# Reading an antibody interface on glutaredoxin

The surface this antibody Fv covers on a gammaproteobacterial glutaredoxin spans a helix face, a strand bearing a tryptophan, and loops rich in aspartate. Every structure and binding effect described here is a computer prediction, not a measurement.

Target sequence: MRLTLFQRDHCHLCDLAYEVLVAAGVPDFDPVWIDGDAALEALYGMRIPVLRREDTAAELDWPFAADAVRQFLATS

Starting antibody: VH: QVQLVQSGAEVKKPGASVKVSCKAFGYTSTNYDVHWVRQAPGQGLEWVGWIPRYGGFKRYAQKFQGRVTMTRDTSISTAYMELSRLRSDDTAVYYCARTSEEIRRNILAYWGQGTMVTVSS VL: DIQMTQSPSSVSASVGDRVTIACQASQSVSIKLNWYQQRPGKAPQLLIYKASTLQSGVPSRFSGSGSGTDFTLTINSLQPEDFATYYCQQNYVLPLTFGGGTKLEIK

In silico complex, binder last:
């Protein structure tokens, strides 16, 4: 399963998201930094950090805990 | 004044391992992202991988998967890169690099002086 | 992986010349494109990030432009210390990837 974490540089909430993803047992993800990208800023700038499943295009907005991440990944 | 100081040059035989250190000075935080980049003689720059400051999601370039391990000891502000099962085409200068505390995480603002690793029989 | 292609691979120029170096990404990297200078025997040094933002301490004769897939580094009024190799690098996604480099030589 391919996962993307949309994030920003100098982002405390994004650092917390990394810790949550470790606790959830997520094996890997692709980080994407939205800083200075007009399209990504428009989509995610007020929502970051955002976890996206690339197989379904489903997104999980902050705040999320490990249980929410596990449920998000288990949904088909 | 921010400075990254790397361990000295190494000469290794094929099949051996090497562990390069990168000590940070002049930072206000001991917890920072570290990237490793290498450069074979007369060649360009090649990203080896990184260890994010909240480690758990280390990422290595595919060609190094299974042979490289990146670690850090925050108590001494030092990052490490270990490359195993060395072969002659691993001969290169290995750099550590990081962002400043004020600059974006994957922009390589500060570089170590480089560590030459020579692999020869 | 995003492939970065630099052109030319080398250029010969004189002090005072204007030099332009091109970098092309295999897919859009937005503005997440950085430029590095490497003098012989030295570590690379960051010149430009976010396509056009000069790093602190970099002389104003350096400029960067572009977005998406096509980027340019320009050096106005070339100085003796500018004879080096220049690399572009995308930081849009991992793995981070570099261009092949452009060696700037004295004519």
């Amino acid at each position: 399963m391919r996962l993307t974490l949309f994030q920003r540089d100098h982002c405390h909430l994004c650092d917390l998201a990394y810790e949550v993803l470790v606790a959830a047992g997520v094996p890997d993800f692709d980080p994407v930094w939205i800083d200075g990208d007009a399209a990504l800023e428009a989509l995610y700038g007020m929502r970051i950090p955002v976890l996206r499943r690339e197989d379904t295009a489903a997104e999980l907005d902050w705040p999320f805990a490990a249980d929410a991440v596990r449920q998000f990944l288990a949904t088909s | 004044q921010v400075q990254l100081v790397q361990s000295g040059a190494e000469v290794k035989k094929p099949g051996a391992s090497v562990k390069v250190s990168c000590k940070a000075f002049g930072y206000t935080s001991t917890n920072y992202d570290v990237h490793w980049v290498r450069q074979a003689p007369g060649q360009g720059l090649e990203w080896v991988g990184w260890i994010p400051r909240y480690g758990g999601f280390k990422r290595y370039a595919q060609k190094f998967q299974g042979r490289v391990t990146m670690t850090r000891d925050t108590s001494i502000s030092t990052a490490y890169m270990e490359l195993s099962r060395l072969r002659s085409d691993d001969t290169a200068v290995y750099y550590c690099a990081r962002t400043s505390e004020e600059i974006r995480r994957n922009i390589l603002a500060y570089w170590g002086q480089g560590t030459m690793v020579t692999v020869s029989s | 992986d995003i492939q970065m292609t630099q052109s030319p691979s080398s250029v010969s120029a004189s002090v005072g010349d204007r030099v332009t170096i091109a970098c092309q990404a295999s897919q859009s990297v937005s503005i997440k494109l950085n430029w590095y200078q490497q003098r012989p025997g030295k570590a690379p040094q960051l010149l430009i990030y976010k396509a056009s933002t000069l790093q602190s301490g970099v002389p104003s004769r350096f400029s960067g432009s572009g977005s998406g897939t096509d980027f340019t580094l320009t050096i106005n009024s070339l100085q003796p210390e500018d004879f080096a190799t220049y690399y572009c690098q995308q930081n849009y996604v991992l793995p981070l990837t570099f261009g092949g480099g452009t060696k700037l030589e004295i004519k």

Heavy- and light-chain residues carry the prefixes H: and L:, and target residues carry none. Numbering is sequential along each chain. Each trial is compared with the reference, the best design so far.

## H:Lys58Thr

Does this lysine in CDR-H2 matter? The swap is computed to be about neutral. Neither lysine nor threonine keeps a steady hold on the target.

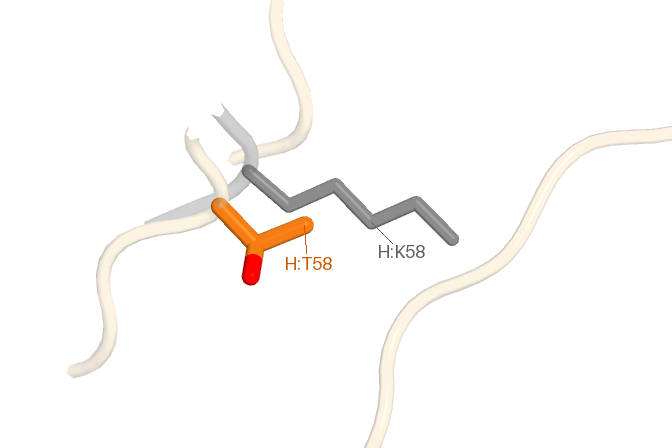
H:Lys58Thr, with the old side chain gray and the new orange; target residues, blue elsewhere, are too distant to appear. Throughout, dashed lines are the polar contacts of just the one model drawn; the text follows the consensus of the predictions, so the two can differ.

## L:Leu94Trp

Would a larger hydrophobe help in CDR-L3? Tryptophan is computed to be unfavorable. Leucine rests against Pro31, whereas the variant cannot be placed reliably, perhaps because the indole is too bulky.

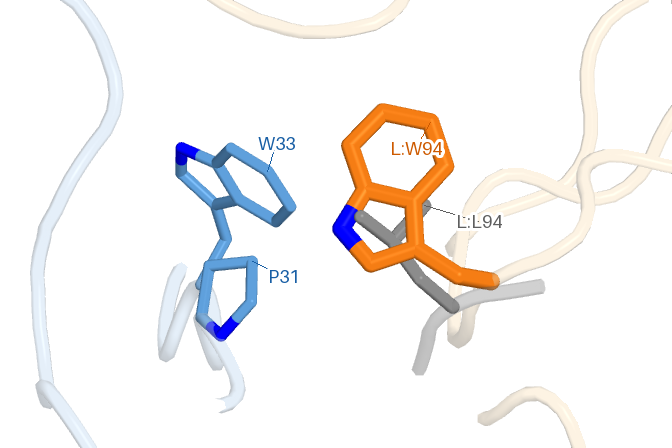
L:Leu94Trp beside target Pro31 and Trp33.

## H:Arg59Asn

Can asparagine replace this CDR-H2 arginine? The computed effect is strongly unfavorable. Arginine forms salt bridges with Asp28 and Asp30 and a hydrogen bond to the Phe29 backbone. With no dependable model of the variant, the cost could reflect either those bonds or a poor fit of asparagine itself.

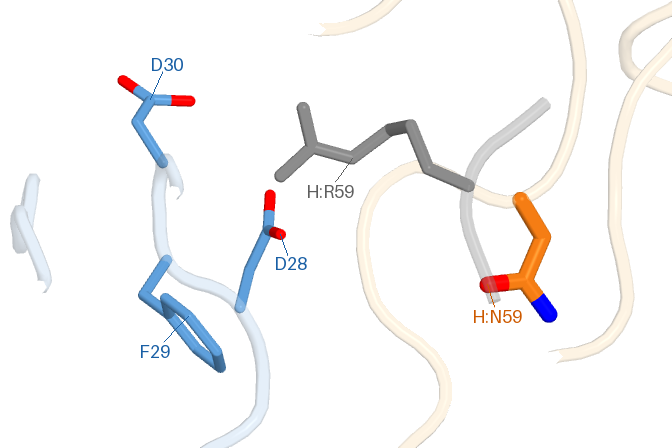
H:Arg59Asn with target Asp28, Phe29 and Asp30.

## H:Ile103Thr

What if this CDR-H3 residue becomes polar? Little changes in the computed outcome. Its backbone hydrogen bond to His10 disappears, while H:Arg105 gains hydrogen bonds to Gln7 and Tyr18, possibly compensating. Isoleucine stays.

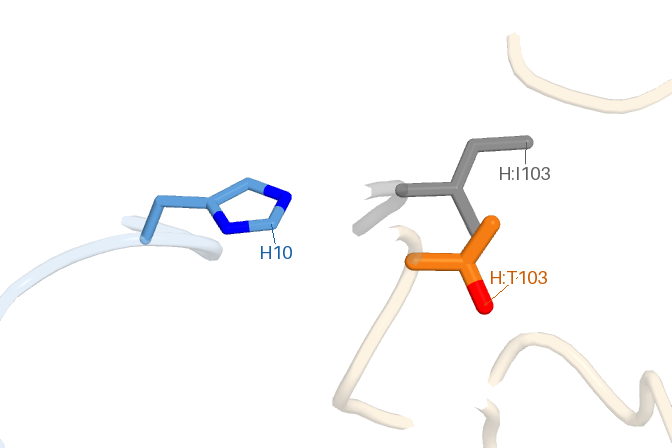
H:Ile103Thr near target His10.

## L:Tyr92Lys

How does lysine compare with tyrosine in CDR-L3? It is computed to be strongly favorable and enters the reference. Tyrosine only grazes Asp37 and Leu40. Lysine forms a salt bridge with Asp37 and a main-chain hydrogen bond with the Trp33 backbone, while L:Val93 settles against Val32. A flexible cation plausibly suits the acidic loop and lets the backbones meet.

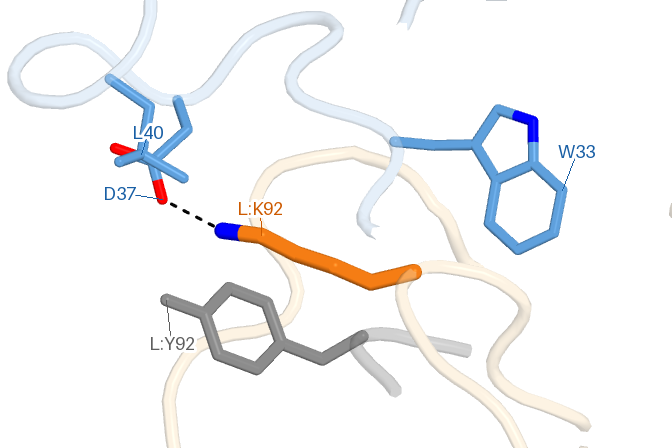
L:Tyr92Lys among target Trp33, Asp37 and Leu40.

## H:Arg53Glu and H:Tyr54Arg

What comes of rearranging charge in CDR-H2? The pair is computed to be unfavorable. H:Arg54 adds a salt bridge to Glu19, where tyrosine only packed, but position 53 loses its bridge to Asp15, which H:Arg104 takes up. L:Val93 also leaves Val32. Glutamate may sit poorly near an acidic helix, though the trial cannot separate the swaps.

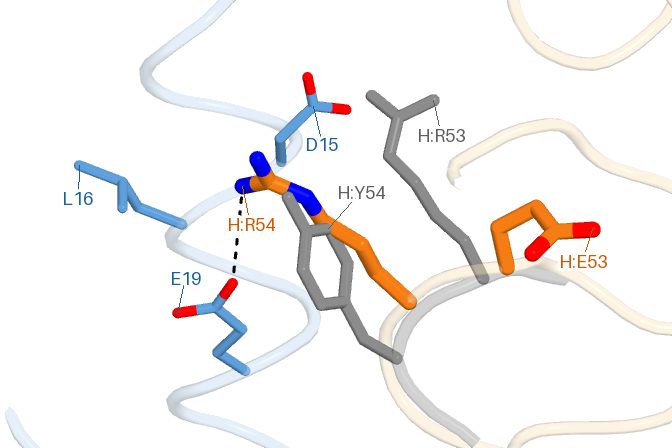
H:Arg53Glu and H:Tyr54Arg with target Asp15, Leu16 and Glu19.

## L:Lys32Ile and L:Leu94Val

Do two branched hydrophobes suit the light chain? Together they are computed to be strongly unfavorable. Isoleucine touches Asp35 but gives up lysine's salt bridges to Asp9 and Asp35. Valine keeps Pro31, yet both positions lose Trp33, as does H:Trp50. Lost charge pairing and lost packing may both count.

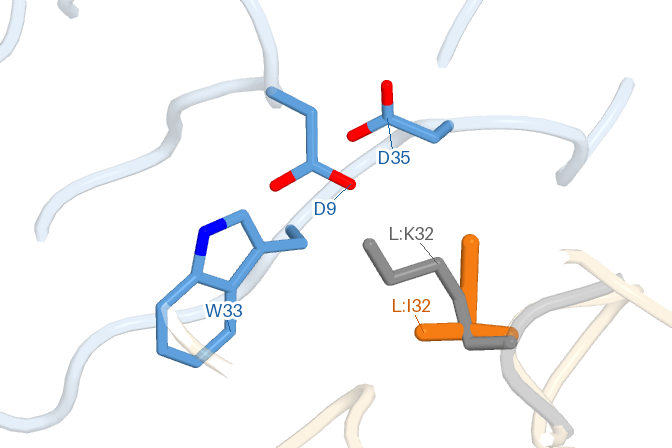
L:Lys32Ile with target Asp9, Trp33 and Asp35.

## L:Ser30His

Is there room for histidine in CDR-L1? This swap is computed to be highly unfavorable. Serine hydrogen-bonds to the Asp35 backbone and lies against Asp37. The variant's binding geometry is uncertain, but so close an approach may need a small side chain.

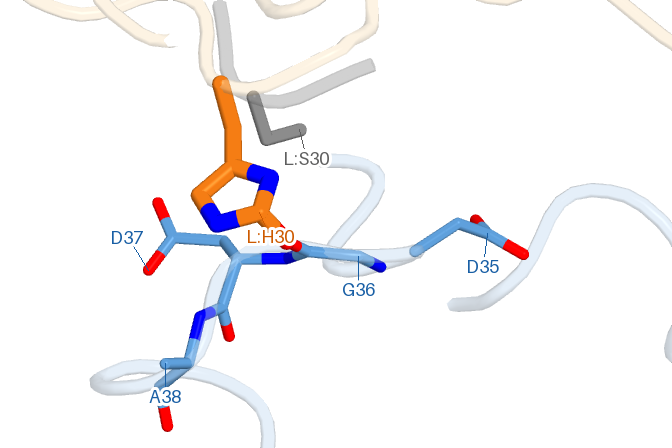
L:Ser30His along target Asp35, Gly36, Asp37 and Ala38.

## H:Asn106Phe and L:Lys92Leu

Would Trp33 prefer greasier neighbors? The computed result is very unfavorable. In the reference, H:Asn106 lies against Trp33, and L:Lys92 holds that residue's backbone and Asp37. No trustworthy arrangement emerges for the variant, although leucine certainly cannot form the salt bridge.

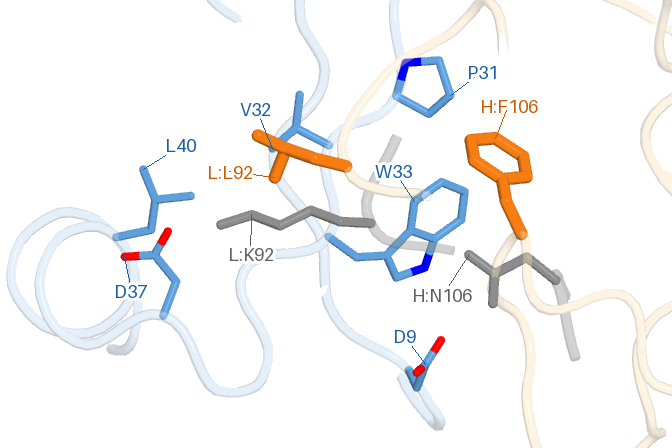
H:Asn106Phe and L:Lys92Leu with target residues including Asp9, Trp33 and Asp37.

## L:Lys92Ile

What about a hydrophobe at this position alone? Isoleucine is computed to be strongly unfavorable. It merely brushes Pro31, Val32 and Trp33, without the salt bridge or backbone bond, and L:Val93 loses Val32. This suggests that lysine anchors the loop.

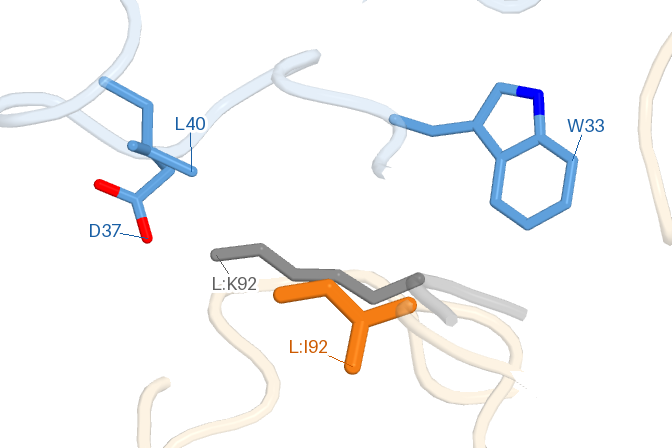
L:Lys92Ile near target Trp33, Asp37 and Leu40.

## H:Arg59Leu and H:Ile107Leu

How do two leucines fare in the heavy chain? They are computed to be favorable, and both join the reference. H:Leu59 only skims Asp28 and Phe29, abandoning arginine's polar bonds, and position 107 loses a faint touch on Asp9. L:Lys32 also releases Asp35. These contacts do not explain the gain, and neither swap can claim it alone.

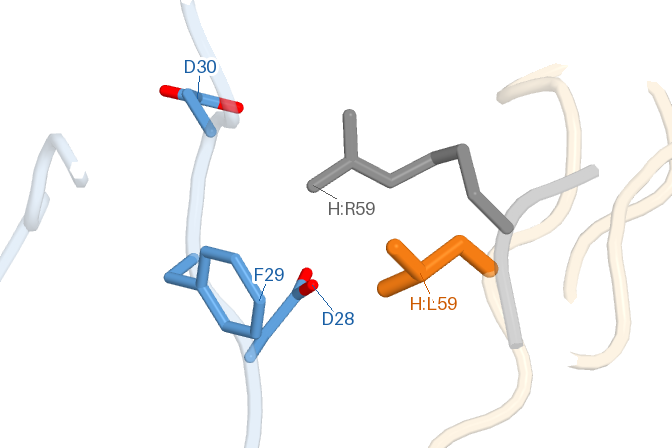
H:Arg59Leu beside target Asp28, Phe29 and Asp30.

## H:Ile103Arg and L:Lys32His

Can the positive charge near Asp9 move between chains? The move is computed to be strongly unfavorable. H:Ile103 leans on Asp9, while L:Lys32 pairs with it and lies on Trp33. The variant has no reliable placement, though histidine, shorter and mostly neutral, is probably a poor substitute for lysine.

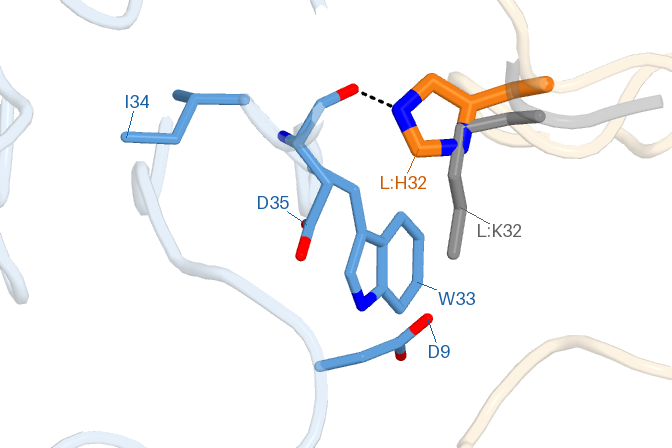
L:Lys32His with target Asp9, Trp33, Ile34 and Asp35.

## H:Glu102Asp and L:Lys92Arg

Is conserving charge enough? These swaps are computed to be highly unfavorable. H:Glu102 meets His10 through packing and a backbone hydrogen bond, and L:Lys92 holds Trp33 and Asp37. The new contacts are uncertain, but side-chain length or shape may matter at either site.

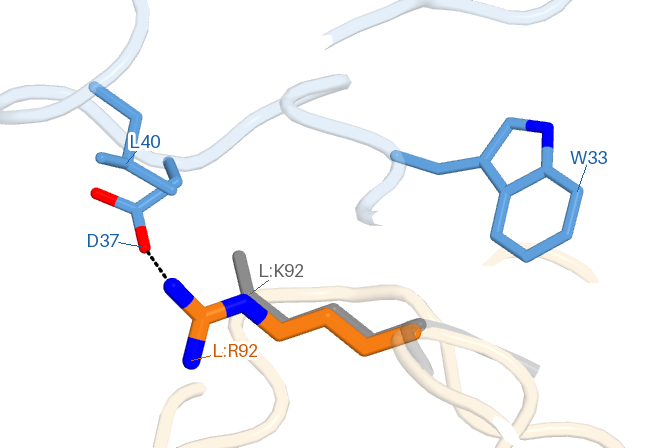
L:Lys92Arg near target Trp33, Asp37 and Leu40.

## H:Tyr54Ile

Does the helix prefer an aromatic or an aliphatic partner here? Isoleucine is computed to be favorable and is carried forward. Tyrosine lies against Asp15 and Glu19, whereas isoleucine reaches Tyr18, Glu19 and Val22, and H:Phe57 gains Tyr18. Better coverage of the helix's nonpolar face is the likely reason.

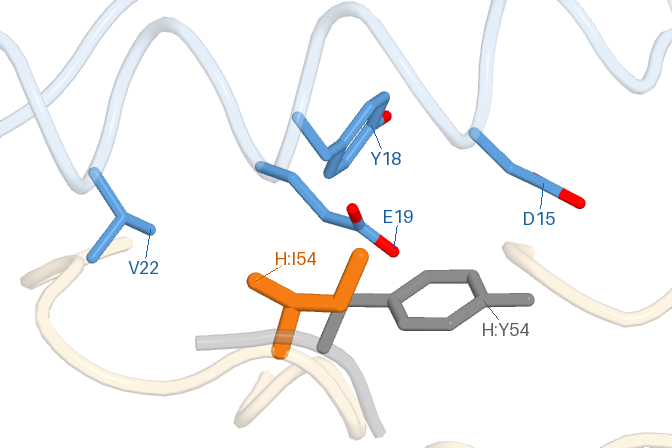
H:Tyr54Ile with target Asp15, Tyr18, Glu19 and Val22.

## H:Asn106Val and L:Lys92Arg

What happens with valine and arginine flanking Trp33? The combination is computed to be strongly unfavorable. Valine still touches Trp33, and arginine keeps the backbone bond and the Asp37 bridge. H:Leu59 loses Asp28 and L:Ile31 gains Gly36, which hardly explains so large a drop.

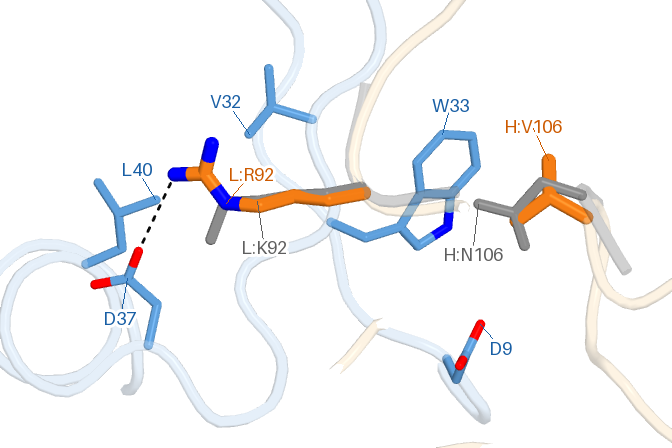
H:Asn106Val and L:Lys92Arg with target residues including Val32, Trp33 and Asp37.

## H:Arg53Tyr and H:Phe57Met

Can CDR-H2 gain one ring and shed another? The computed effect is roughly neutral, so the reference stands. Position 53 has no stable contact before or after. Methionine keeps Tyr18, Val22 and Phe29 but not Leu21 or Val26, which apparently suffices.

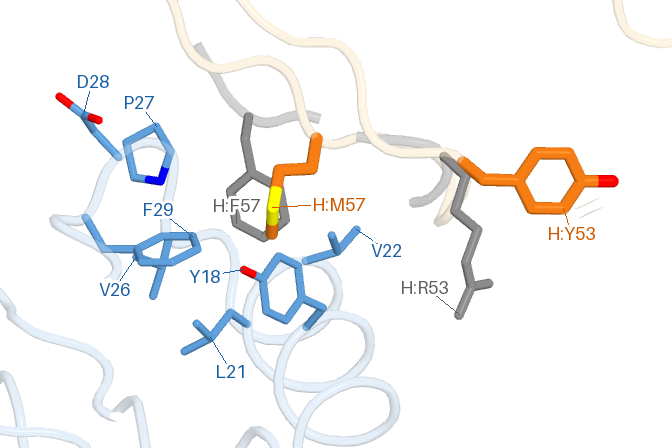
H:Arg53Tyr and H:Phe57Met with target residues including Tyr18, Leu21, Val22, Val26 and Phe29.

## L:Lys32Arg

Would arginine serve better between the aspartates? It is computed to be strongly unfavorable. Arginine keeps Asp9 and Trp33 and even adds a salt bridge to Asp35. However, packing is lost between H:Trp50 and Tyr18, H:Glu102 and His10, and L:Ser30 and Gly36. Other residues pick up Tyr18 and Gly36, so the larger group may shift the interface.

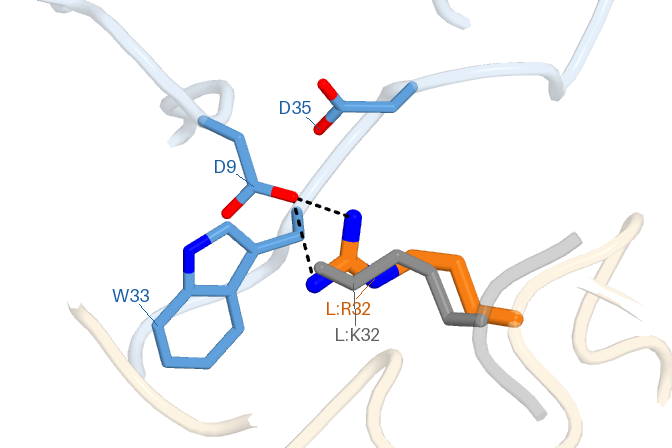
L:Lys32Arg with target Asp9, Trp33 and Asp35.

## The resulting design

The best design carries L:Tyr92Lys, H:Arg59Leu, H:Ile107Leu and H:Tyr54Ile. Together these are computed to be strongly favorable against the start, and the interface is modelled with confidence.

Its sequence: VH: QVQLVQSGAEVKKPGASVKVSCKAFGYTSTNYDVHWVRQAPGQGLEWVGWIPRIGGFKLYAQKFQGRVTMTRDTSISTAYMELSRLRSDDTAVYYCARTSEEIRRNLLAYWGQGTMVTVSS VL: DIQMTQSPSSVSASVGDRVTIACQASQSVSIKLNWYQQRPGKAPQLLIYKASTLQSGVPSRFSGSGSGTDFTLTINSLQPEDFATYYCQQNKVLPLTFGGGTKLEIK

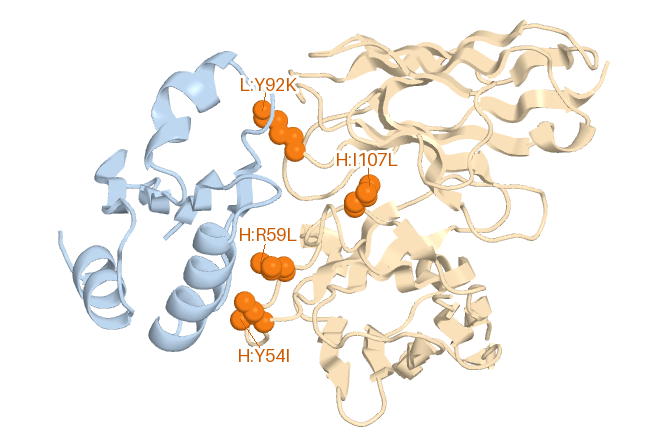
The whole complex, with the target pale blue, the antibody pale orange and side chains that differ from the start as orange spheres.

## What this target wants

The predictions favor lysines at L:32 and L:92, which pair with Asp9 and Asp37 while engaging Trp33. H:Trp50, H:Arg105 and H:Asn106 also surround that tryptophan, and H:Arg105 bridges to Asp15. On the helix, they favor nonpolar packing against Tyr18 and Val22, from isoleucine at H:54 and phenylalanine, or perhaps methionine, at H:57. Leucine works at H:59, at least alongside H:Leu107.

They argue against asparagine at H:59, bulky replacements for L:Ser30 or L:Leu94, and exchanging either light-chain lysine. Even arginine is unfavorable at L:32, and possibly at L:92, where it appears only in pairs. On this acidic surface, predicted binding seems to depend on the shape of a charged side chain as well as its sign.